# Tuning a minibinder against methylthioribose-1-phosphate isomerase

The target was a bacterial methylthioribose-1-phosphate isomerase.

Target sequence: MILGGDRVAANGDVANKLGTFALSVICKAYGVPFYSVVPVSTIDFSINDGSAIPIEEREAEEVTHVQGVQVAPSGMQVYNPAFDVTPHQNITGIITEKGIMYPPFKENIERIRNGETL

Starting minibinder: GSDGMIKIIQILDGAGAAKLVARLAFTYAYEEDPEKKREKMEKVLEEFKKDHPDLYDEAKAALEKYFEENQ

Structure prediction before any mutation:
Amino acid sequence: MILGGDRVAANGDVANKLGTFALSVICKAYGVPFYSVVPVSTIDFSINDGSAIPIEEREAEEVTHVQGVQVAPSGMQVYNPAFDVTPHQNITGIITEKGIMYPPFKENIERIRNGETL
Amino acid sequence: GSDGMIKIIQILDGAGAAKLVARLAFTYAYEEDPEKKREKMEKVLEEFKKDHPDLYDEAKAALEKYFEENQ
Repeated sequence: MILGGDRVAANGDVANKLGTFALSVICKAYGVPFYSVVPVSTIDFSINDGSAIPIEEREAEEVTHVQGVQVAPSGMQVYNPAFDVTPHQNITGIITEKGIMYPPFKENIERIRNGETL
Repeated sequence: GSDGMIKIIQILDGAGAAKLVARLAFTYAYEEDPEKKREKMEKVLEEFKKDHPDLYDEAKAALEKYFEENQ
């Protein structure tokens, strides 16, 4: 499995499009390698783990309506996030223009932050 | 799926071709035009062939299988 990424925390947790976390769980269960492909600029060195990544919510209508027709009860509180977080434990490697990072991700991300080779 | 692409990435990474790994992976993940995607991936393997002719046939076969499965 090879997917992009929208933000990477300093420990290697990756935010990506909704559904990515579920795919990572399935891949781990079946022994399928899972890679994230991101430029180094996607790494946020100030965020320690994925729980601190800001997750933007999308419009509720995407889940309350089908073809413009309301299908969810009026006044239902919905959670429609734009992204989910894949924990670094489910990631085989993070591919960047500086090379592939394998575990331990935290140490390798720190090496990139310091301008060191991988 | 991406089994063929993972195999190619592992071949190139194992040979130490880090810049070609990056070009291949970024093309796979972010190039939206199927013809440009194929062209860029084939160019990566032609460059790989120059330095690693002994591994090229395996990498090329994996790329052709990827395209057959995703046509």

All structures and binding effects described here were predicted by computation, not measured.

1. I6E/D13N was predicted to bind more weakly than the starting design and was dropped. In the binder's first helix, Ile6 had rested against target Met1, Ile2, Pro33 and Tyr35, but glutamate kept only the last two. Asn13 still touched target Ile100 but lacked the hydrogen bond that Asp13 made to target Tyr102. A charge on a greasy patch and a missing hydrogen bond could each have contributed.

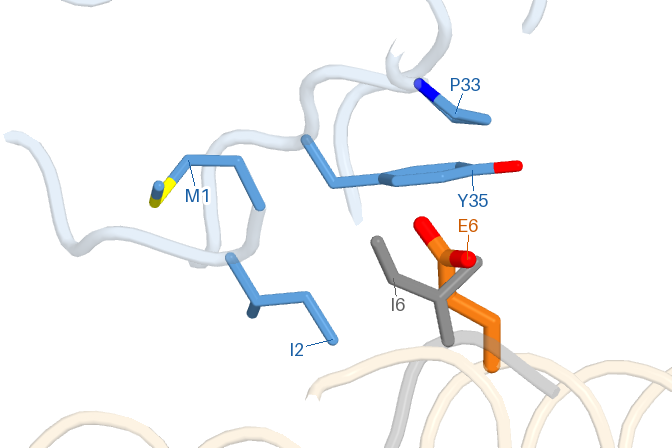
I6E beside target Met1, Ile2, Pro33 and Tyr35, with the old side chain in gray, the new one in orange and target residues in blue. Here and below, any dashes link polar atoms that lie close in one sampled model; the text counts only contacts that most of the models share.

2. Q10Y/Y30W was a far poorer predicted binder, with no reliable placement on the target. Binder Gln10 had only grazed target Tyr35, whereas Tyr30, in the second helix, lay against target Val37 and hydrogen-bonded to its backbone. Tryptophan is bulkier and has no hydroxyl, so it may have spoiled that fit, though the new tyrosine could also have interfered.

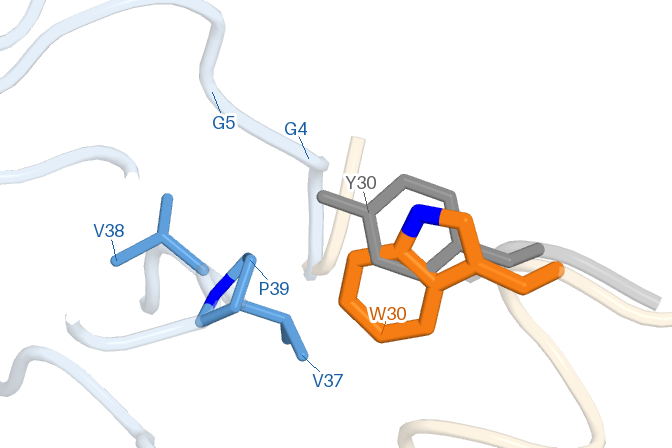
Y30W overlaid on the earlier design's pose, near target Gly4, Gly5, Val37, Val38 and Pro39.

3. M5I/A22V/F26I was computed to be strongly unfavorable, and no convincing complex emerged. Binder Met5 had touched target Ile2, Ala22 had skimmed target Ile95, Thr96 and Glu97, and Phe26 had spread across target Val37, Val38, Pro39 and Thr96. Isoleucine may have lacked the ring's reach, or valine may have crowded the space around position 22.

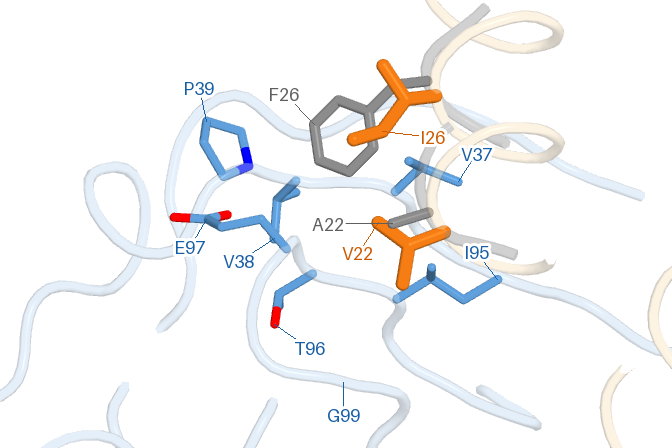
F26I and A22V near target Val37, Val38, Pro39, Ile95, Thr96 and Glu97.

4. M5I/L20Q/Y28F was predicted to bind more tightly and became the best design so far. Binder positions 5 and 28 touched target Ile2 both before and after, while position 20 had no lasting contact in either form. Isoleucine and phenylalanine are natural partners for a hydrophobic side chain, but the contacts did not reveal which change helped. Its presence here made M5I a less likely culprit in the previous mutant.

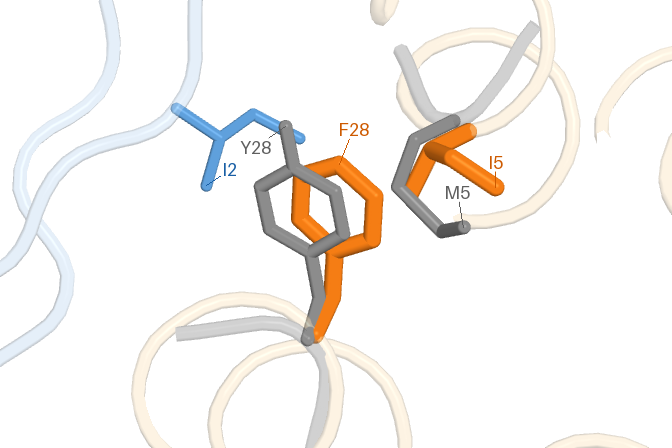
M5I and Y28F next to target Ile2.

5. S2D/A22L was predicted to bind much more weakly than the best design so far, and its position on the target became uncertain. Ser2, in the binder's opening loop, had hydrogen-bonded to the backbone of target Met1 and touched target Ile2, while Ala22 lay against target Glu97. Aspartate cannot donate a hydrogen bond as serine can, and leucine needs much more room than alanine. Either could have mattered.

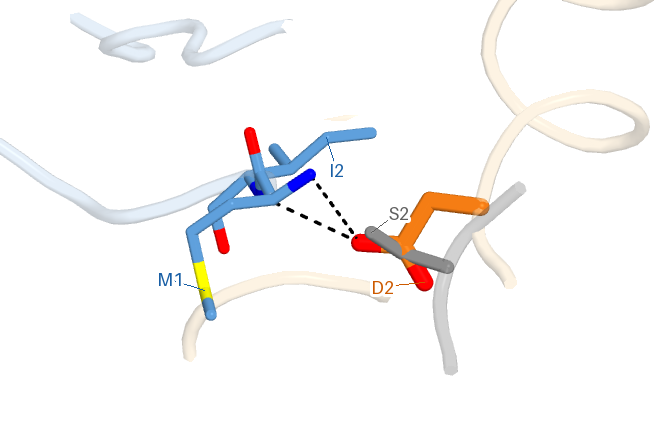
S2D beside target Met1 and Ile2.

6. I5L/Q10A/Y30G gave a much poorer predicted binder that found no dependable docking position. Binder Ile5 had contacted target Ile2, and Gln10 had been marginal. Tyr30 had been touching target Gly4 and Val37 and hydrogen-bonding to the backbones of target Gly5 and Val37. Glycine removes that whole side chain and tends to loosen helices, making it the likeliest suspect.

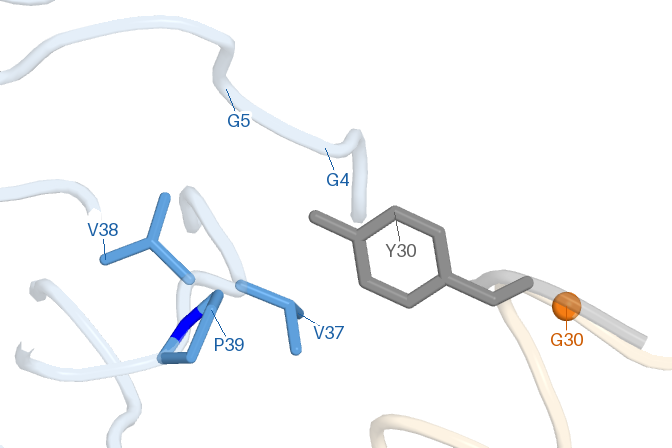
Y30G near target Gly4, Gly5, Val37, Val38 and Pro39.

7. D13V/Y30L was also computed to be highly unfavorable, leaving no trustworthy model of the complex. Binder Asp13 had rested on target Ile100, and Tyr30 had reached the target backbone at Gly5 and Val37. Both replacements were pure hydrocarbon side chains, unable to hydrogen-bond, which suggested that greasiness alone was not enough in at least one of these places.

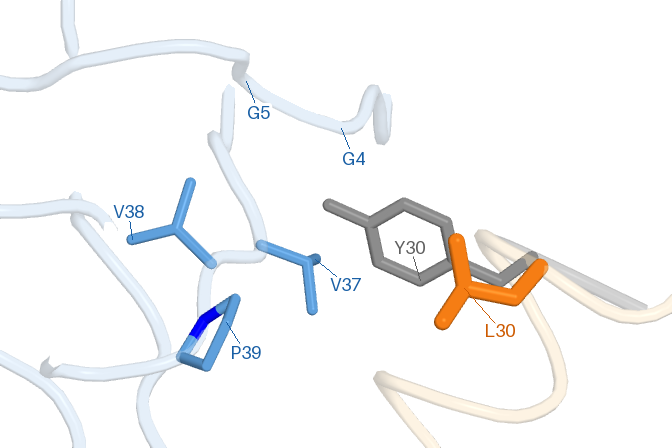
Y30L superimposed on the earlier design's pose, with target Gly4, Gly5, Val37, Val38 and Pro39.

8. For I5V/I9F/F26Y, predicted binding was far weaker and the binder could not be placed with confidence. The changes altered three hydrophobic contacts: binder Ile5 with target Ile2, Ile9 with target Ile95, and Phe26 with the patch around target Pro39. A shorter side chain, a bulkier one or an added hydroxyl might each have upset the packing.

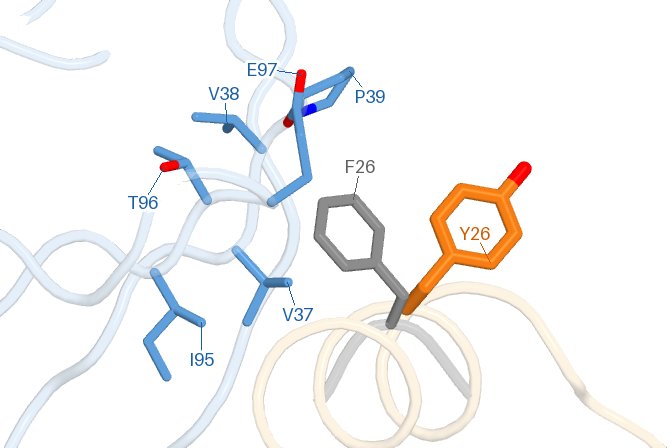
F26Y laid over the earlier design's pose, among target Val37, Val38, Pro39, Ile95, Thr96 and Glu97.

9. I6K/A22I was a far poorer predicted binder. Lys6 lost the hold that binder Ile6 had on target Ile2, Pro33 and Tyr35. Ile22 traded target Glu97 for Ile95, Gly99 and Ile100, and binder Phe26 picked up target Ile95. Meanwhile, binder Ser2 lost its hydrogen bond, and Ile9 and Asp13 left target Ile95 and Ile100, respectively. The charge at 6, the bulk at 22 or both appeared to have displaced the first helix.

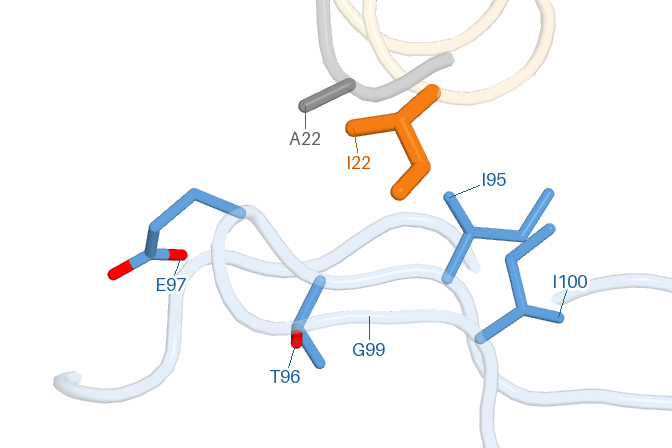
A22I with target Ile95, Thr96, Glu97, Gly99 and Ile100.

10. S2M/A25V was predicted to bind much more weakly, with no settled binding position. Methionine removed the hydroxyl of binder Ser2, which had been hydrogen-bonded to the backbone of target Met1. Binder Ala25, in the second helix, had sat against target Val37 and Ile95. When a side chain as short as alanine already reaches the target, there may be no room for valine's extra methyl groups.

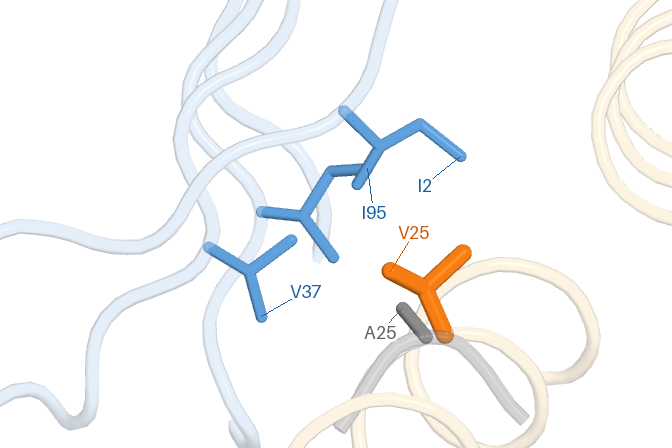
A25V near target Ile2, Val37 and Ile95.

11. I6V/P34F was computed to be favorable and took over as the best design so far. Binder Val6 kept the contacts of Ile6 with target Ile2, Pro33 and Tyr35, so a smaller hydrophobic side chain seemed sufficient. Position 34, in the third helix, made no steady contact with the target before or after. Replacing proline might have affected that helix, but the contacts left the gain unexplained.

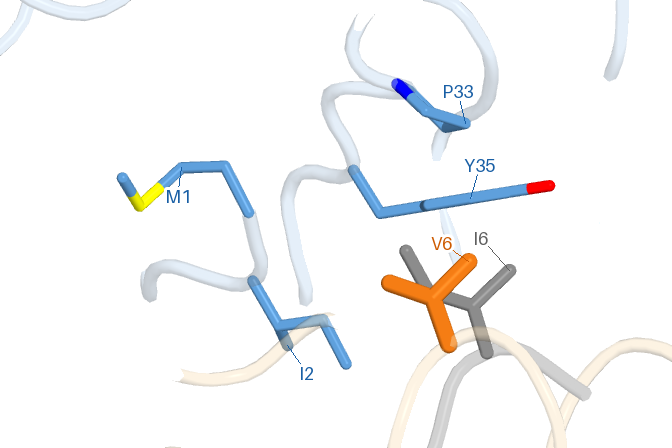
I6V beside target Met1, Ile2, Pro33 and Tyr35.

12. D13E/F26Y was a much poorer predicted binder and yielded no credible complex. Binder Asp13 had touched target Ile100 and hydrogen-bonded to target Tyr102, and glutamate put the same charge on a longer arm. Tyrosine added a hydroxyl where binder Phe26 met target Val37, Val38, Pro39 and Thr96. Burying that polar group may have been costly, which would also fit mutant 8.

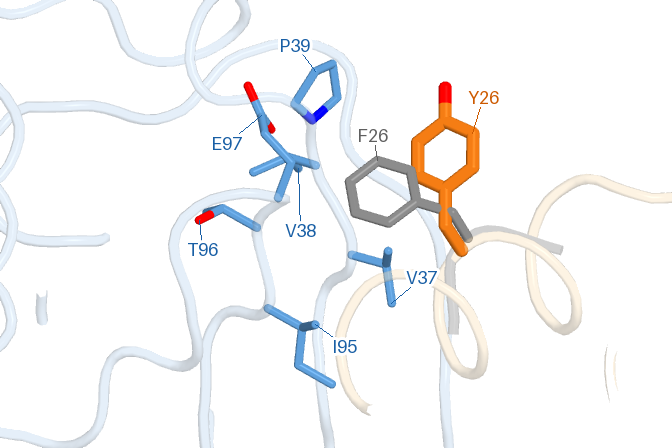
F26Y near target Val37, Val38, Pro39, Ile95, Thr96 and Glu97.

13. F26L/Y30F was computed to be very unfavorable, and the docking became unreliable. Leucine offered less surface than binder Phe26 to the patch around target Pro39. Phenylalanine kept the ring of binder Tyr30 but lacked the hydroxyl that presumably bonded to the backbones of target Gly5 and Val37. Two chemically modest changes were enough, although their shares could not be separated.

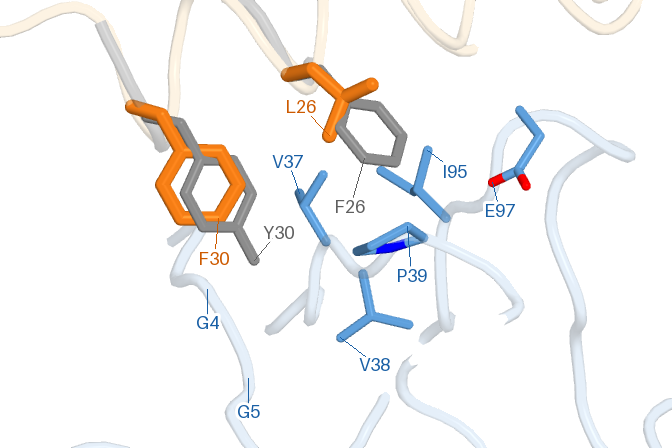
F26L and Y30F with target Gly4, Gly5, Val37, Val38, Pro39 and Ile95.

14. V6T/Y30A was predicted to bind far more weakly. Binder Thr6, similar to valine in shape but more polar, kept target Tyr35 and lost Ile2 and Pro33. Ala30 had no steady contact, so the tyrosine's packing and hydrogen bonds were gone. Binder Phe26 also lost target Thr96, and Ala29 lost target Val37. A new contact between binder Ala22 and target Glu97 evidently did not compensate.

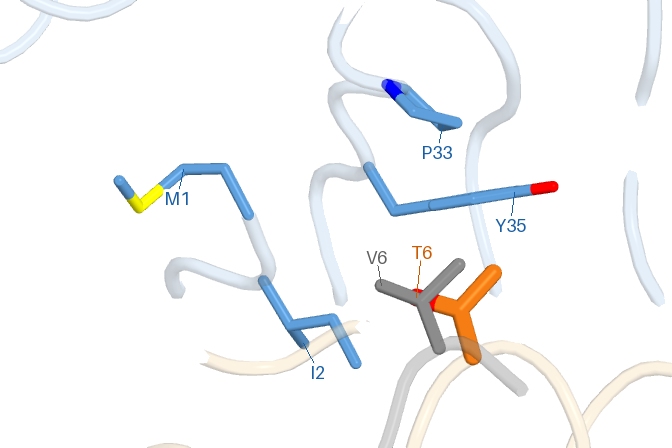
V6T next to target Met1, Ile2, Pro33 and Tyr35.

15. I9V/F26M/A29S produced a much poorer predicted binder. Binder Val9 only brushed target Ile2 and Ile95, which Ile9 had packed against. Met26 kept target Val37, Val38 and Pro39 but not Thr96, and Ser29 stayed on target Val37, now bringing a hydroxyl to a hydrophobic neighbor. Binder Ala22 gained target Glu97, but Ser2 lost its hydrogen bond and Tyr30 let go of target Gly4 and Gly5. The shortened side chain at 9 and the polarity at 29 were both plausible causes.

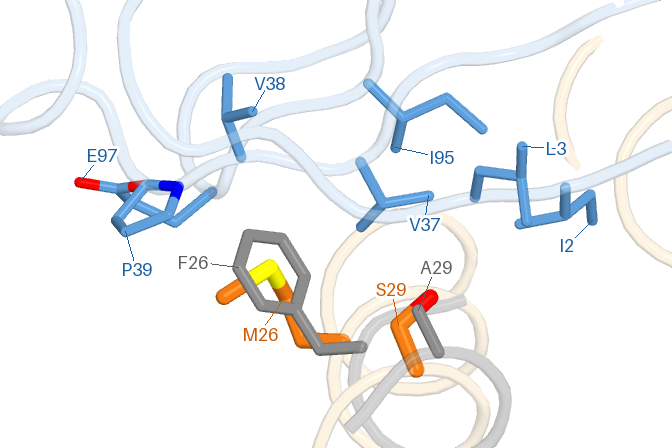
F26M and A29S among target Ile2, Leu3, Val37, Val38, Pro39 and Ile95.

16. With A25K/F26Y/Y30T, predicted binding was again far weaker, and no well-defined complex formed. Lysine put a long, charged side chain where binder Ala25 had nestled against target Val37 and Ile95. Tyr26 brought a hydroxyl to a largely nonpolar patch, and Thr30 was probably too short to reach the target backbone as tyrosine had. Any of these could have disrupted the second helix's fit.

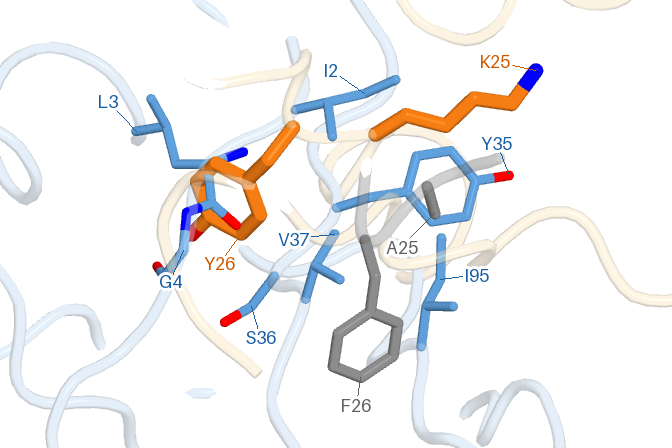
F26Y and A25K overlaid on the earlier design's pose, near target Ile2, Leu3, Tyr35, Val37 and Ile95.

17. A29V/A61E was a better predicted binder and became the best design so far. Binder Ala29 had touched only target Val37, while Val29 also reached target Ile2 and Leu3. Binder Tyr30 gave up target Gly4 and Gly5 but retained its hydrogen bond to the Val37 backbone. Position 61, in the fourth helix, had no lasting target contact. Filling hydrophobic space at 29 was the likelier explanation, though that change was not tested alone.

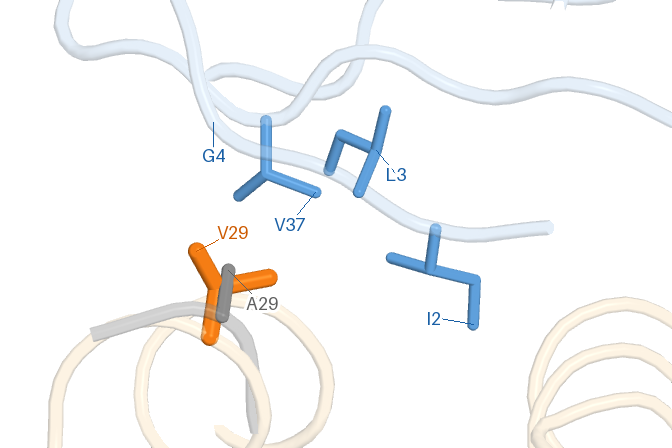
A29V with target Ile2, Leu3, Gly4 and Val37.

18. F26M/F28Y was predicted to bind about as tightly as the best design so far and was not kept. Binder Met26 covered target Val37, Val38 and Pro39 but missed Thr96, and Tyr28 touched target Ile2 as Phe28 had. Elsewhere, binder Ser2, Val21 and Ala22 gained target Ile2, Ile95 and Glu97, respectively, while Asp13 lost target Ile100. Flexible, nonpolar methionine seemed able to stand in for the ring at 26.

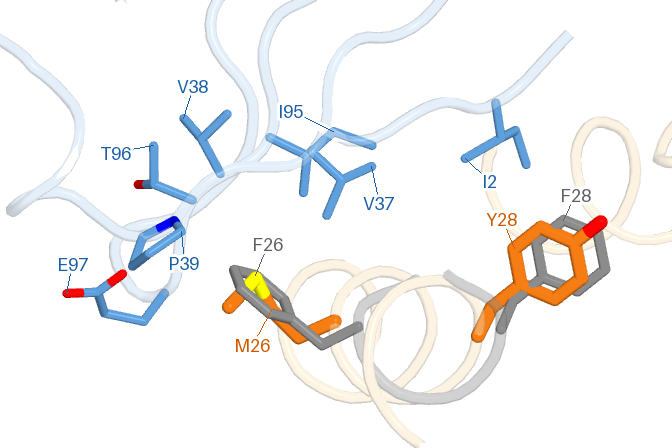
F26M and F28Y near target Ile2, Val37, Val38, Pro39, Ile95 and Thr96.

19. D13E/F26M was computed to be unfavorable and was set aside. Binder Glu13 preserved the packing on target Ile100 and Tyr102 and the hydrogen bond to Tyr102. Met26 again missed target Thr96, while binder Ala22 gained target Glu97 and Tyr30 gained target Pro39. The contacts did little to explain the decline. Since F26M had been tolerated in the previous mutant, the longer glutamate may have fitted less comfortably.

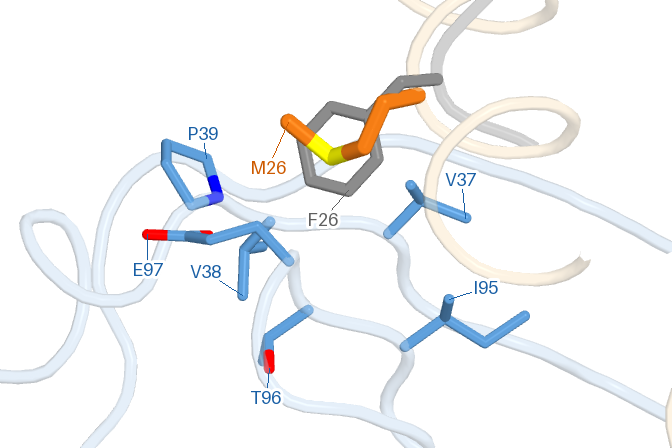
F26M beside target Val37, Val38, Pro39, Ile95, Thr96 and Glu97.

The best design overall was mutant 17, which carried M5I/I6V/L20Q/Y28F/A29V/P34F/A61E. It was predicted to bind far more tightly than the starting design, with a confidently modelled interface.

Final sequence: GSDGIVKIIQILDGAGAAKQVARLAFTFVYEEDFEKKREKMEKVLEEFKKDHPDLYDEAKEALEKYFEENQ

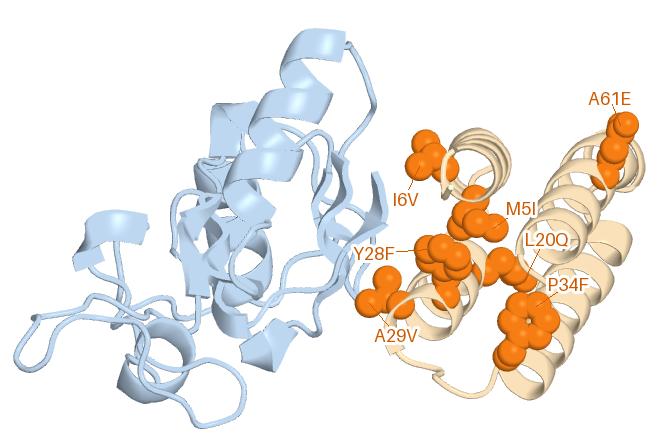
The final complex, with the target in pale blue, the binder in pale orange and side chains that differ from the start as orange spheres.

For this target, the predictions favored hydrophobic side chains of well-matched size on the binder's first two helices. Binder Ile5, Val6, Ile9, Phe28 and Val29 surrounded target Ile2. Val6 also covered target Pro33 and Tyr35, Ile9 reached target Ile95, Val29 met target Leu3 and Val37, and Val21 rested on target Ile100. Position 26 suited phenylalanine across target Val37, Val38, Pro39 and Thr96, with methionine a possible substitute. Alanine was favored at 22 and 25, where space appeared tight.

The predictions also favored keeping two polar anchors: binder Tyr30, bonded to the backbone of target Val37, and Asp13, bonded to target Tyr102. Every mutant that replaced either was a poorer predicted binder, as were those that replaced binder Ser2.

The changes to avoid, by these predictions, were charged or polar side chains at binder position 6, extra bulk at 22 or 25, a different size at 9, and tyrosine, leucine or isoleucine at 26. Because every mutant combined changes, these preferences were inferred from patterns and not established one residue at a time.